Substitutions in a nanobody against an archaeal uL15/eL18 protein

The target is a large ribosomal subunit protein uL15/eL18 domain-containing protein from Candidatus Pacearchaeota, possibly just one domain of it. The site combines a helical surface with a short strand near the C-terminus and the loops around it. All structures and binding effects here come from computation, not from measurement.

Target sequence: MNKVKIERKLRRKTDPSLVSTIITSKKNPAWIKISHIISGPRRRKIALNLDEISAQCKDGESVLVPGKVLGTGNLDKKLKIVALHFSESAREKLKKSKIEMLHIDEEMKKNPHAKDIKILTERK

Starting binder, a 124-residue nanobody: QVKLEESGGGSVQTGGSLRLTCAASGRTFSDYSMGWFRQAPGKEREFVSGISWNGDGTGYADSVKGRFTISRDNAKNTVDLQMNSLKPEDTAIYYCAATGFLSPRRNAEDYDYWGQGTQVTVSS

A model of the two together, with the target as the first chain:
């Protein structure tokens, strides 16, 4: 087995920040659905572009992507977006449009009961 | 993406019972909270009952409390509405709806997927 291949596998271990998010969300009953998604294989499959988010949302909503937010397309609705990761291009577009971005940890602190959060897991 | 189809509607006398079923297609049915809404001729669509994604939370309009029972079966991708002690005022088209919010919503605008509706007629 090639040393480079072994090192690549080891480098793909779960990020300590993600582990902390999983543990914190697992302790909170209101967030357990999100904890189950981000602790399992679905997390890696959930990657939504801005246009996919826009197609599933309305002005004033708080939406949670239990995965990645990517920068293709545009989002001109007034939203709050919660996710594990925002790509650099997504962050730049969302900042320019003054759309609020939060990591899941930040939202859990502010919204421990997960009120009025809409979960997005599928592409449109 | 979820497709919804209602069944079980029909005509019944006052005091009778009907059971409505909403059949869903889609691999992620258990991600959605569900609602039943109804619309009588010349009136706006109104909330009847709702159930959270895991079945643990239920809600009812005051006009149907104690008479209607909502339940879901995530293995069969169905939501049922058992309607007892029916009154002429319950006459309406009944719609099943799905939302990505973690708990059922009373506002129809919070639901993204809708069935075609099934007619319920309650005669004197």
């Amino acid at each position: 087995m090639n040393k480079v291949k072994i090192e690549r596998k080891l480098r793909r271990k779960t990020d300590p920040s993600l582990v902390s998010t999983i543990i914190t969300s697992k302790k909170n009953p209101a967030w357990i659905k999100i904890s189950h998604i981000i602790s399992g294989p679905r997390r890696r499959k959930i990657a939504l572009n801005l246009d996919e988010i826009s197609a599933q949302c309305k002005d004033g909503e708080s939406v949670l992507v239990p995965g990645k937010v990517l920068g293709t397309g545009n989002l001109d609705k007034k939203l709050k977006i919660v996710a594990l990761h925002f790509s650099e291009s997504a962050r730049e577009k969302l900042k320019k449009s003054k759309i609020e971005m939060l990591h899941i940890d930040e939202e859990m602190k502010k919204n421990p009961h997960a009120k009025d959060i809409k979960i997005l897991t599928e592409r449109k | 993406q979820v497709k919804l189809e209602e069944s079980g509607g029909g005509s019944v006398q006052t005091g009778g019972s009907l059971r409505l079923t909403c059949a869903a297609s889609g691999r992620t049915f258990s991600d959605y909270s569900m609602g039943w809404f109804r619309q009588a001729p010349g009136k706006e669509r109104e909330f009847v009952s709702g159930i959270s994604w895991n079945g643990d939370g239920t809600g009812y309009a005051d006009s149907v409390k104690g008479r209607f029972t909502i339940s879901r079966d995530n293995a069969k991708n169905t939501v049922d509405l058992q309607m007892n002690s029916l009154k002429p005022e319950d006459t309406a088209i009944y719609y099943c709806a799905a939302t990505g919010f973690l708990s059922p919503r009373r506002n129809a605008e919070d639901y993204d997927y809708w069935g075609q509706g099934t007619q319920v007629t309650v005669s004197s």

Numbering runs sequentially along each chain and follows no antibody scheme. At the start, the binder's CDR3 lies along the target strand from Lys118 to Leu120, while CDR1 and CDR2 meet target Lys33 on the helical surface. Each step is made on, and compared with, the working design, meaning the best one so far.

Step 1 is Phe101→Tyr in CDR3, where the phenylalanine rests against target Asp116, Ile117 and Lys118. The result is a better predicted binder and becomes the working design. Tyrosine keeps that packing and adds a hydrogen bond to target Glu61, so the gain plausibly comes from a hydroxyl reaching a polar partner while the ring stays seated.

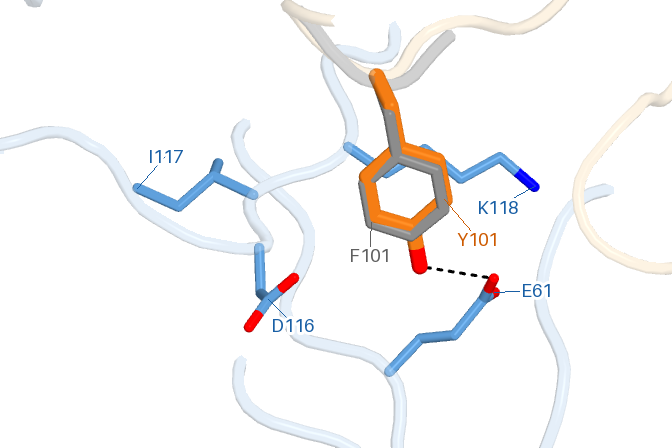
Phe101→Tyr, with the old side chain gray, the new one orange, and target Glu61, Asp116, Ile117 and Lys118 blue. In every panel, a dashed line is a polar contact in that particular model; the text counts only contacts that most of the models share.

Step 2 makes Asp31→Asn in CDR1. The aspartate forms a salt bridge with target Arg42 and hydrogen bonds to target Thr121 and, through its own backbone, Lys33. Computed binding goes down sharply, and the substitution is dropped. The nanobody can no longer be placed reliably. Asparagine is similar in shape but neutral, which suggests that the negative charge matters beside these basic residues.

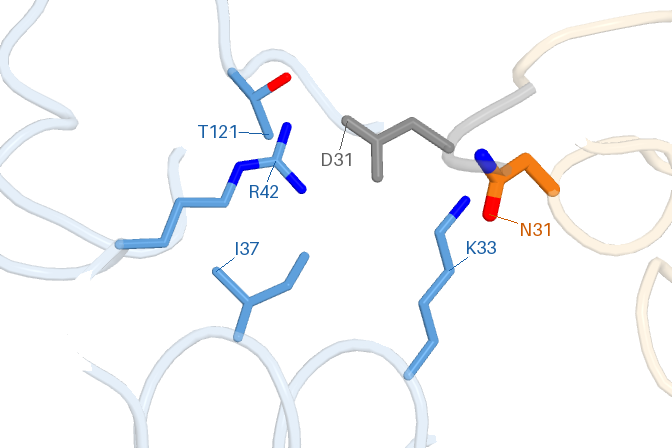
Asp31→Asn beside target Lys33, Arg42 and Thr121.

Step 3 pairs Ser30→Gly with Gly100→Pro. The serine, in CDR1, grazes target Lys33, and the glycine, in CDR3, shares a backbone hydrogen bond with target Ile119. A large predicted loss rules the pair out, with no dependable binding geometry. Proline lacks an amide hydrogen and restricts the backbone, so it may disrupt pairing with the strand, though its effect is not isolated.

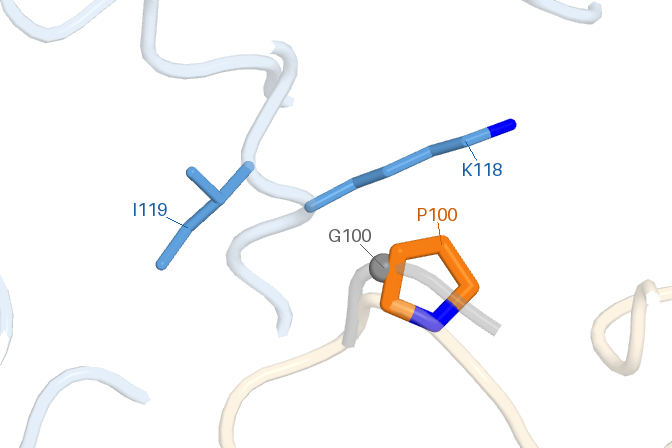
Gly100→Pro beside target Lys118 and Ile119.

Step 4 combines Tyr101→Ile and Arg105→Gly in CDR3. The tyrosine touches target Glu61 and Asp116 through Lys118, and the arginine forms a salt bridge with that same Asp116. This is a poorer predicted binder and is set aside. Isoleucine reaches only target Lys118, and glycine holds no lasting contact. Binder Leu102 gains contacts, apparently without making up for the missing ring and charge pair.

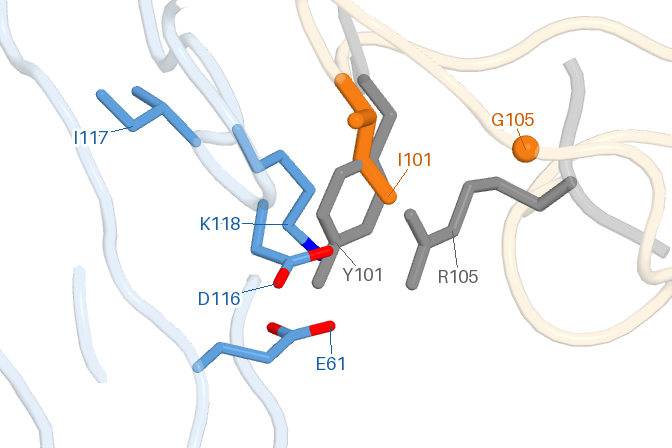
Tyr101→Ile and Arg105→Gly with target Glu61, Asp116, Ile117 and Lys118.

Step 5, Asp112→Glu, lengthens a CDR3 acid that pairs with target Lys118. Computed binding is essentially unchanged, so aspartate stays. Glutamate keeps the salt bridge and packs against the lysine, but it also approaches the negative target Glu61, and binder Glu109 loses its backbone hydrogen bond to target Lys58. These effects may cancel.

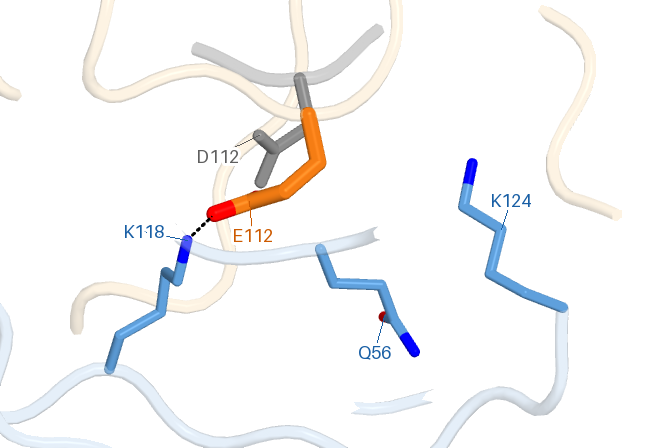
Asp112→Glu near target Gln56, Lys118 and Lys124.

Step 6 brings Gly100→Met and Arg105→Tyr, at the backbone link to target Ile119 and the salt bridge to target Asp116. Together they are expected to hurt badly, and neither is kept. Methionine preserves the backbone link and lies against target Lys118 and Leu120, while tyrosine packs against Asp116 and bonds to its backbone. The lost salt bridge may contribute, but the contacts do not explain so large a drop.

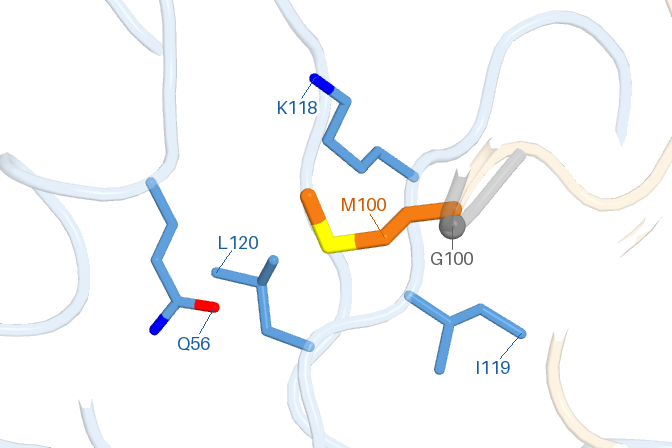
Gly100→Met with target Lys118, Ile119 and Leu120.

Step 7 joins the reversal Tyr101→Phe to Leu102→Asp. The tyrosine bonds to target Glu61, and the leucine sits against target Lys33 and Ile119. Computed binding goes down steeply, leaving no trustworthy pose, and the pair is discarded. Phenylalanine was compatible with the starting interface, so suspicion falls mainly on the aspartate, which puts a charge where a nonpolar side chain was packed.

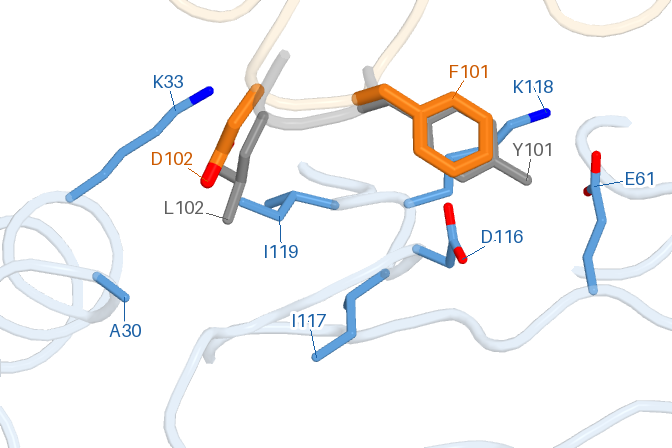
Tyr101→Phe and Leu102→Asp among target Lys33, Glu61 and Asp116 through Ile119.

Step 8 tries Tyr101→Asn alone, replacing the ring that covers target Asp116 through Lys118. The variant is a far poorer predicted binder, and tyrosine remains. No convincing bound arrangement emerges. A short amide can form hydrogen bonds, but it probably cannot supply the broad packing surface of a ring.

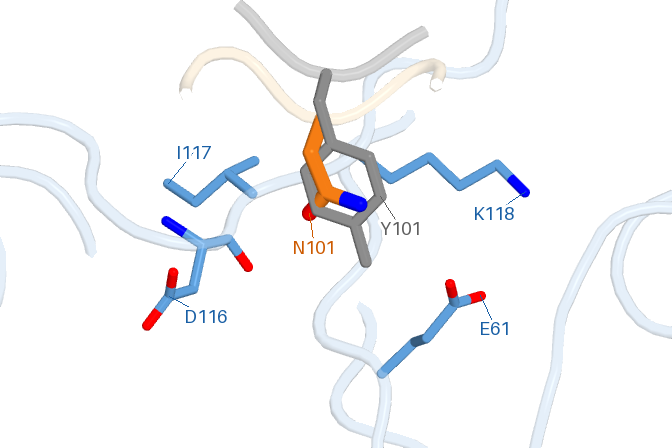
Tyr101→Asn facing target Glu61, Asp116, Ile117 and Lys118.

Step 9 makes Ser103→Gln and Glu109→Lys in CDR3. The serine has no stable partner, and the glutamate's backbone bonds to target Lys58. There is a predicted gain, and both enter the working design. Glutamine also lacks a stable partner, lysine keeps the backbone bond, and binder Ser30 gains a backbone hydrogen bond to target Lys33. The local contacts do not explain the gain, and neither substitution can be credited alone.

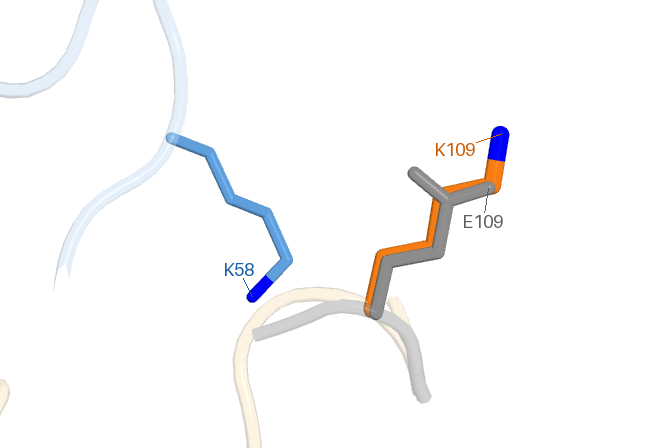
Glu109→Lys next to target Lys58.

Step 10 introduces Gly100→Lys and Arg105→Ser, whose original residues engage target Ile119 and Asp116 respectively. Computed binding goes down, and the working design stands. Lysine retains the backbone link, bonds to target Gln56 and leans on target Lys118, but serine loses hold of Asp116. Binder Gln1 and Thr28 also lose their hydrogen bonds to target Glu122. These losses may outweigh the additions.

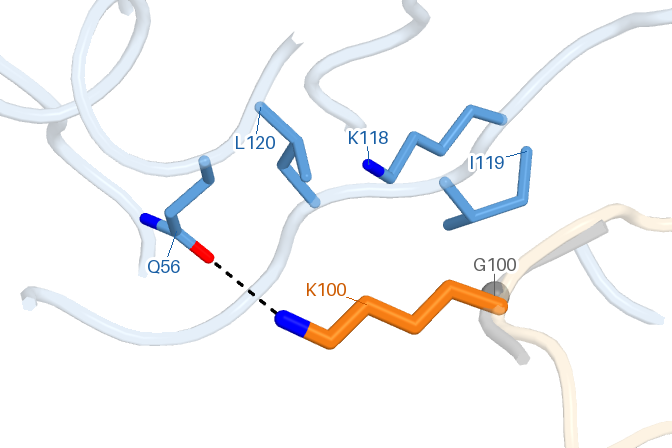
Gly100→Lys with target Gln56, Lys118 and Ile119.

Step 11 is Asp110→Tyr, at a CDR3 acid lying close to the like-charged target Glu61. Predicted binding holds about level, and the substitution is not adopted. The new tyrosine only brushes Glu61, which binder Tyr101 now packs against, while binder Lys109 loses its bond to target Lys58. Any relief of repulsion seems small or offset.

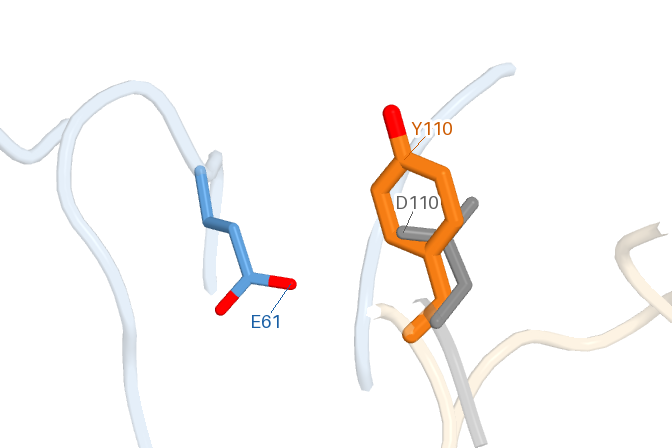
Asp110→Tyr next to target Glu61.

Step 12 combines Ser30→Gly and Tyr101→Ile. The serine's backbone bonds to target Lys33, and the tyrosine contacts target Glu61 and Asp116 through Lys118. The outcome is a predicted loss, so both are left behind. Glycine scarcely meets Lys33, and isoleucine gives up Glu61 and Ile117, although binder Leu102 and Gln103 gain bonds to the target backbone. As in step 4, a branched side chain seems an incomplete replacement for the ring.

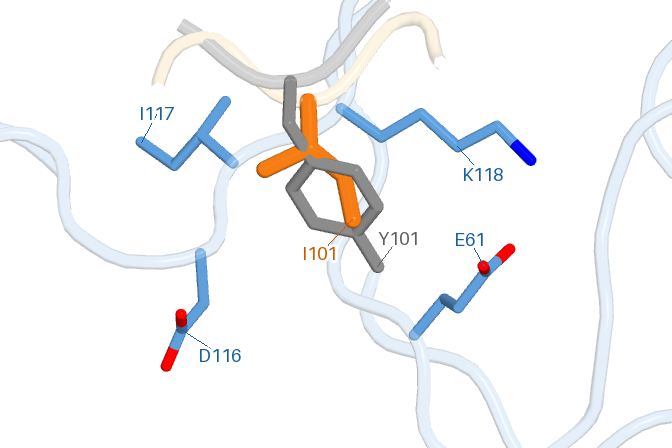
Tyr101→Ile facing target Glu61, Asp116, Ile117 and Lys118.

Step 13 tests Arg105→His by itself, at the salt bridge to target Asp116. It is expected to hurt, and arginine is retained. Histidine, shorter and mostly neutral, hardly reaches the aspartate. This single substitution supports the idea that losing the charge pair also costs something in steps 4, 6 and 10.

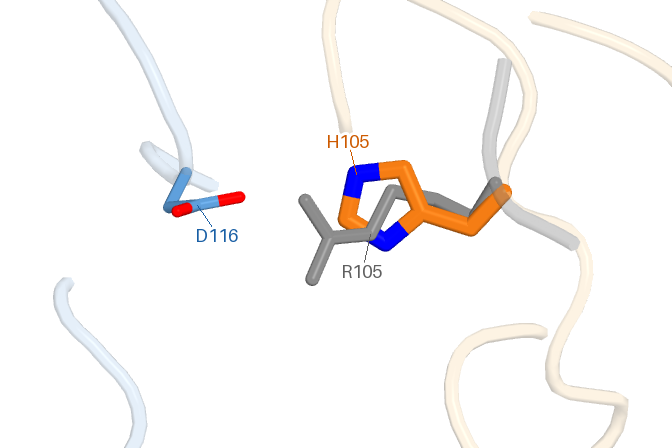
Arg105→His beside target Asp116.

Step 14 enlarges two neighbors with Tyr101→Trp and Leu102→Phe. The tyrosine bonds to target Glu61, and the leucine touches target Lys33 and Ile119. A poorer predicted binder results and is not kept. Tryptophan packs broadly but lacks the hydrogen bond, while phenylalanine gains target Ile34, Ala114 and Ile117 and leaves Ile119. Binder Thr28 loses its hydrogen bond to target Glu122, so the added bulk may shift how the nanobody sits.

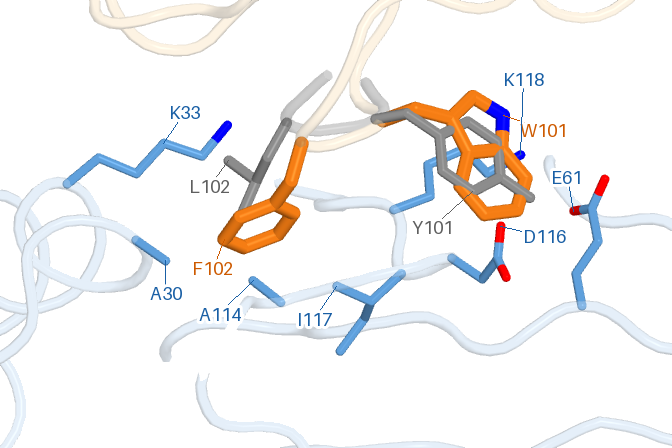
Tyr101→Trp and Leu102→Phe among target Lys33, Glu61, Ala114 and Ile117.

Step 15 makes Asp31→Ser and Tyr32→Trp in CDR1. Here the aspartate bridges to both Lys33 and Arg42 of the target, and the tyrosine skims target Glu122. The predicted loss is large, and the pair is rejected. With no reliable pose to inspect, removal of the charge is a likely cause, as in step 2, though the larger ring could contribute.

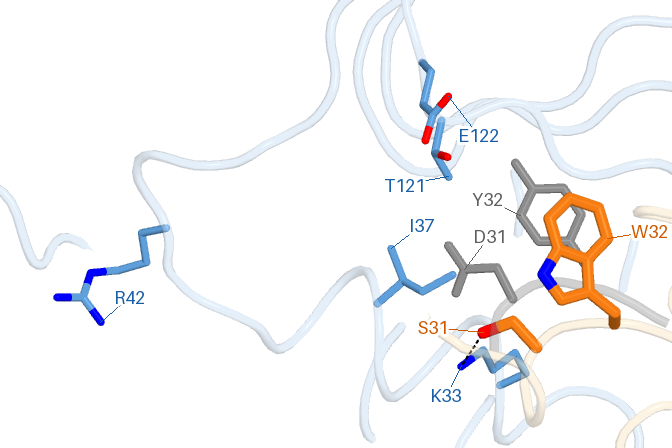
Asp31→Ser and Tyr32→Trp near target Lys33, Arg42 and Glu122.

Step 16 applies Asp31→Glu and Tyr101→Arg, changing the acid at target Lys33 and Arg42 and the ring over target Asp116 through Lys118. Computed binding falls a long way, and neither is carried forward. The binder's placement becomes uncertain. Glutamate may be too long for the original geometry, or arginine may be repelled by Lys118; this step cannot separate the two.

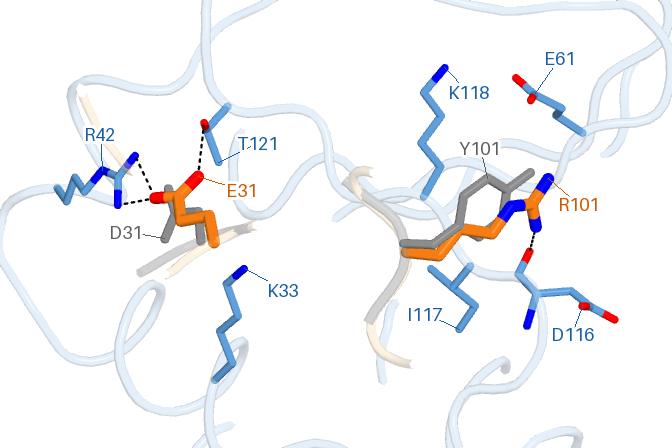
Asp31→Glu and Tyr101→Arg with target Lys33, Arg42, Glu61 and Lys118.

Step 17 pairs Ser33→Asn in CDR1 with Gly100→Leu. The serine makes no persistent contact, and the glycine has its backbone link to target Ile119. The pair is expected to help and joins the working design. Leucine keeps the link and packs against target Lys118, while asparagine finds no regular partner. Binder Thr28 gains packing on target Glu122. Binder Asp31 bonds to target Thr121 and trades its salt bridge with target Lys33 for a backbone hydrogen bond, and binder Tyr101 loses its bond to target Glu61. Covering the lysine's nonpolar stem is a plausible benefit, though leucine is not tested alone.

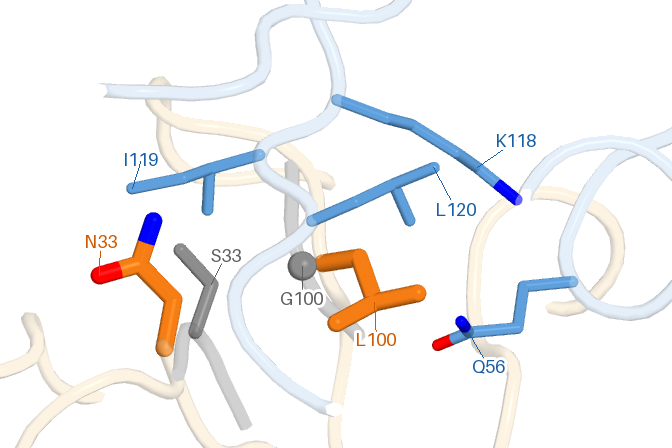
Gly100→Leu and Ser33→Asn with target Lys118, Ile119 and Leu120.

Step 18 makes Thr28→Lys in CDR1 and Trp53→Glu in CDR2. The threonine packs against and bonds to target Glu122, and the tryptophan lies on target Lys33. This is a much poorer predicted binder and is dropped. Glutamate forms a salt bridge with Lys33, but the new lysine finds no lasting partner, and binder Leu102 comes away from Lys33. A probably exposed charge pair seems a weak exchange for the lost packing and hydrogen bonding.

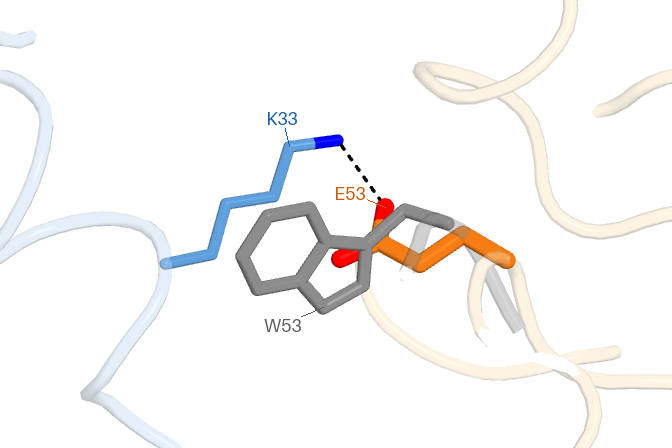
Trp53→Glu beside target Lys33.

The best design overall comes from step 17 and carries Ser33→Asn, Gly100→Leu, Phe101→Tyr, Ser103→Gln and Glu109→Lys. It is a far better predicted binder than the start, with a confidently modelled interface in which binder Gln103 also bonds to the backbone of target His113.

Final sequence: QVKLEESGGGSVQTGGSLRLTCAASGRTFSDYNMGWFRQAPGKEREFVSGISWNGDGTGYADSVKGRFTISRDNAKNTVDLQMNSLKPEDTAIYYCAATLYLQPRRNAKDYDYWGQGTQVTVSS

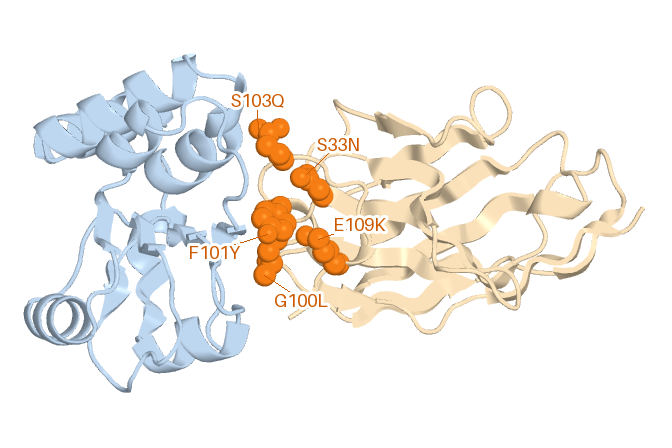
The final complex, with the target pale blue, the binder pale orange, and side chains that differ from the start as orange spheres.

The predictions favor a CDR3 that pairs backbone to backbone with target Ile117 and Ile119 and covers the nearby side chains. Binder position 100 accommodates leucine against target Lys118. Position 101 does best with tyrosine, whose ring packing persists even when its hydrogen bond does not, and position 102 suits leucine among the target's isoleucines. Around this core, the favored charges are binder Asp31 against target Arg42, binder Arg105 against target Asp116, and either acid at binder position 112 against target Lys118. Binder Thr28 and Trp53 are best retained on target Glu122 and Lys33.

The predictions disfavor neutralizing binder Asp31, removing the ring at 101 or replacing Arg105. On evidence from paired substitutions only, they also argue against proline at 100, an acid at 102, and enlarging 101 and 102 together. Added contacts alone are a poor guide, since several variants gain them and still lose computed binding when an existing anchor is given up.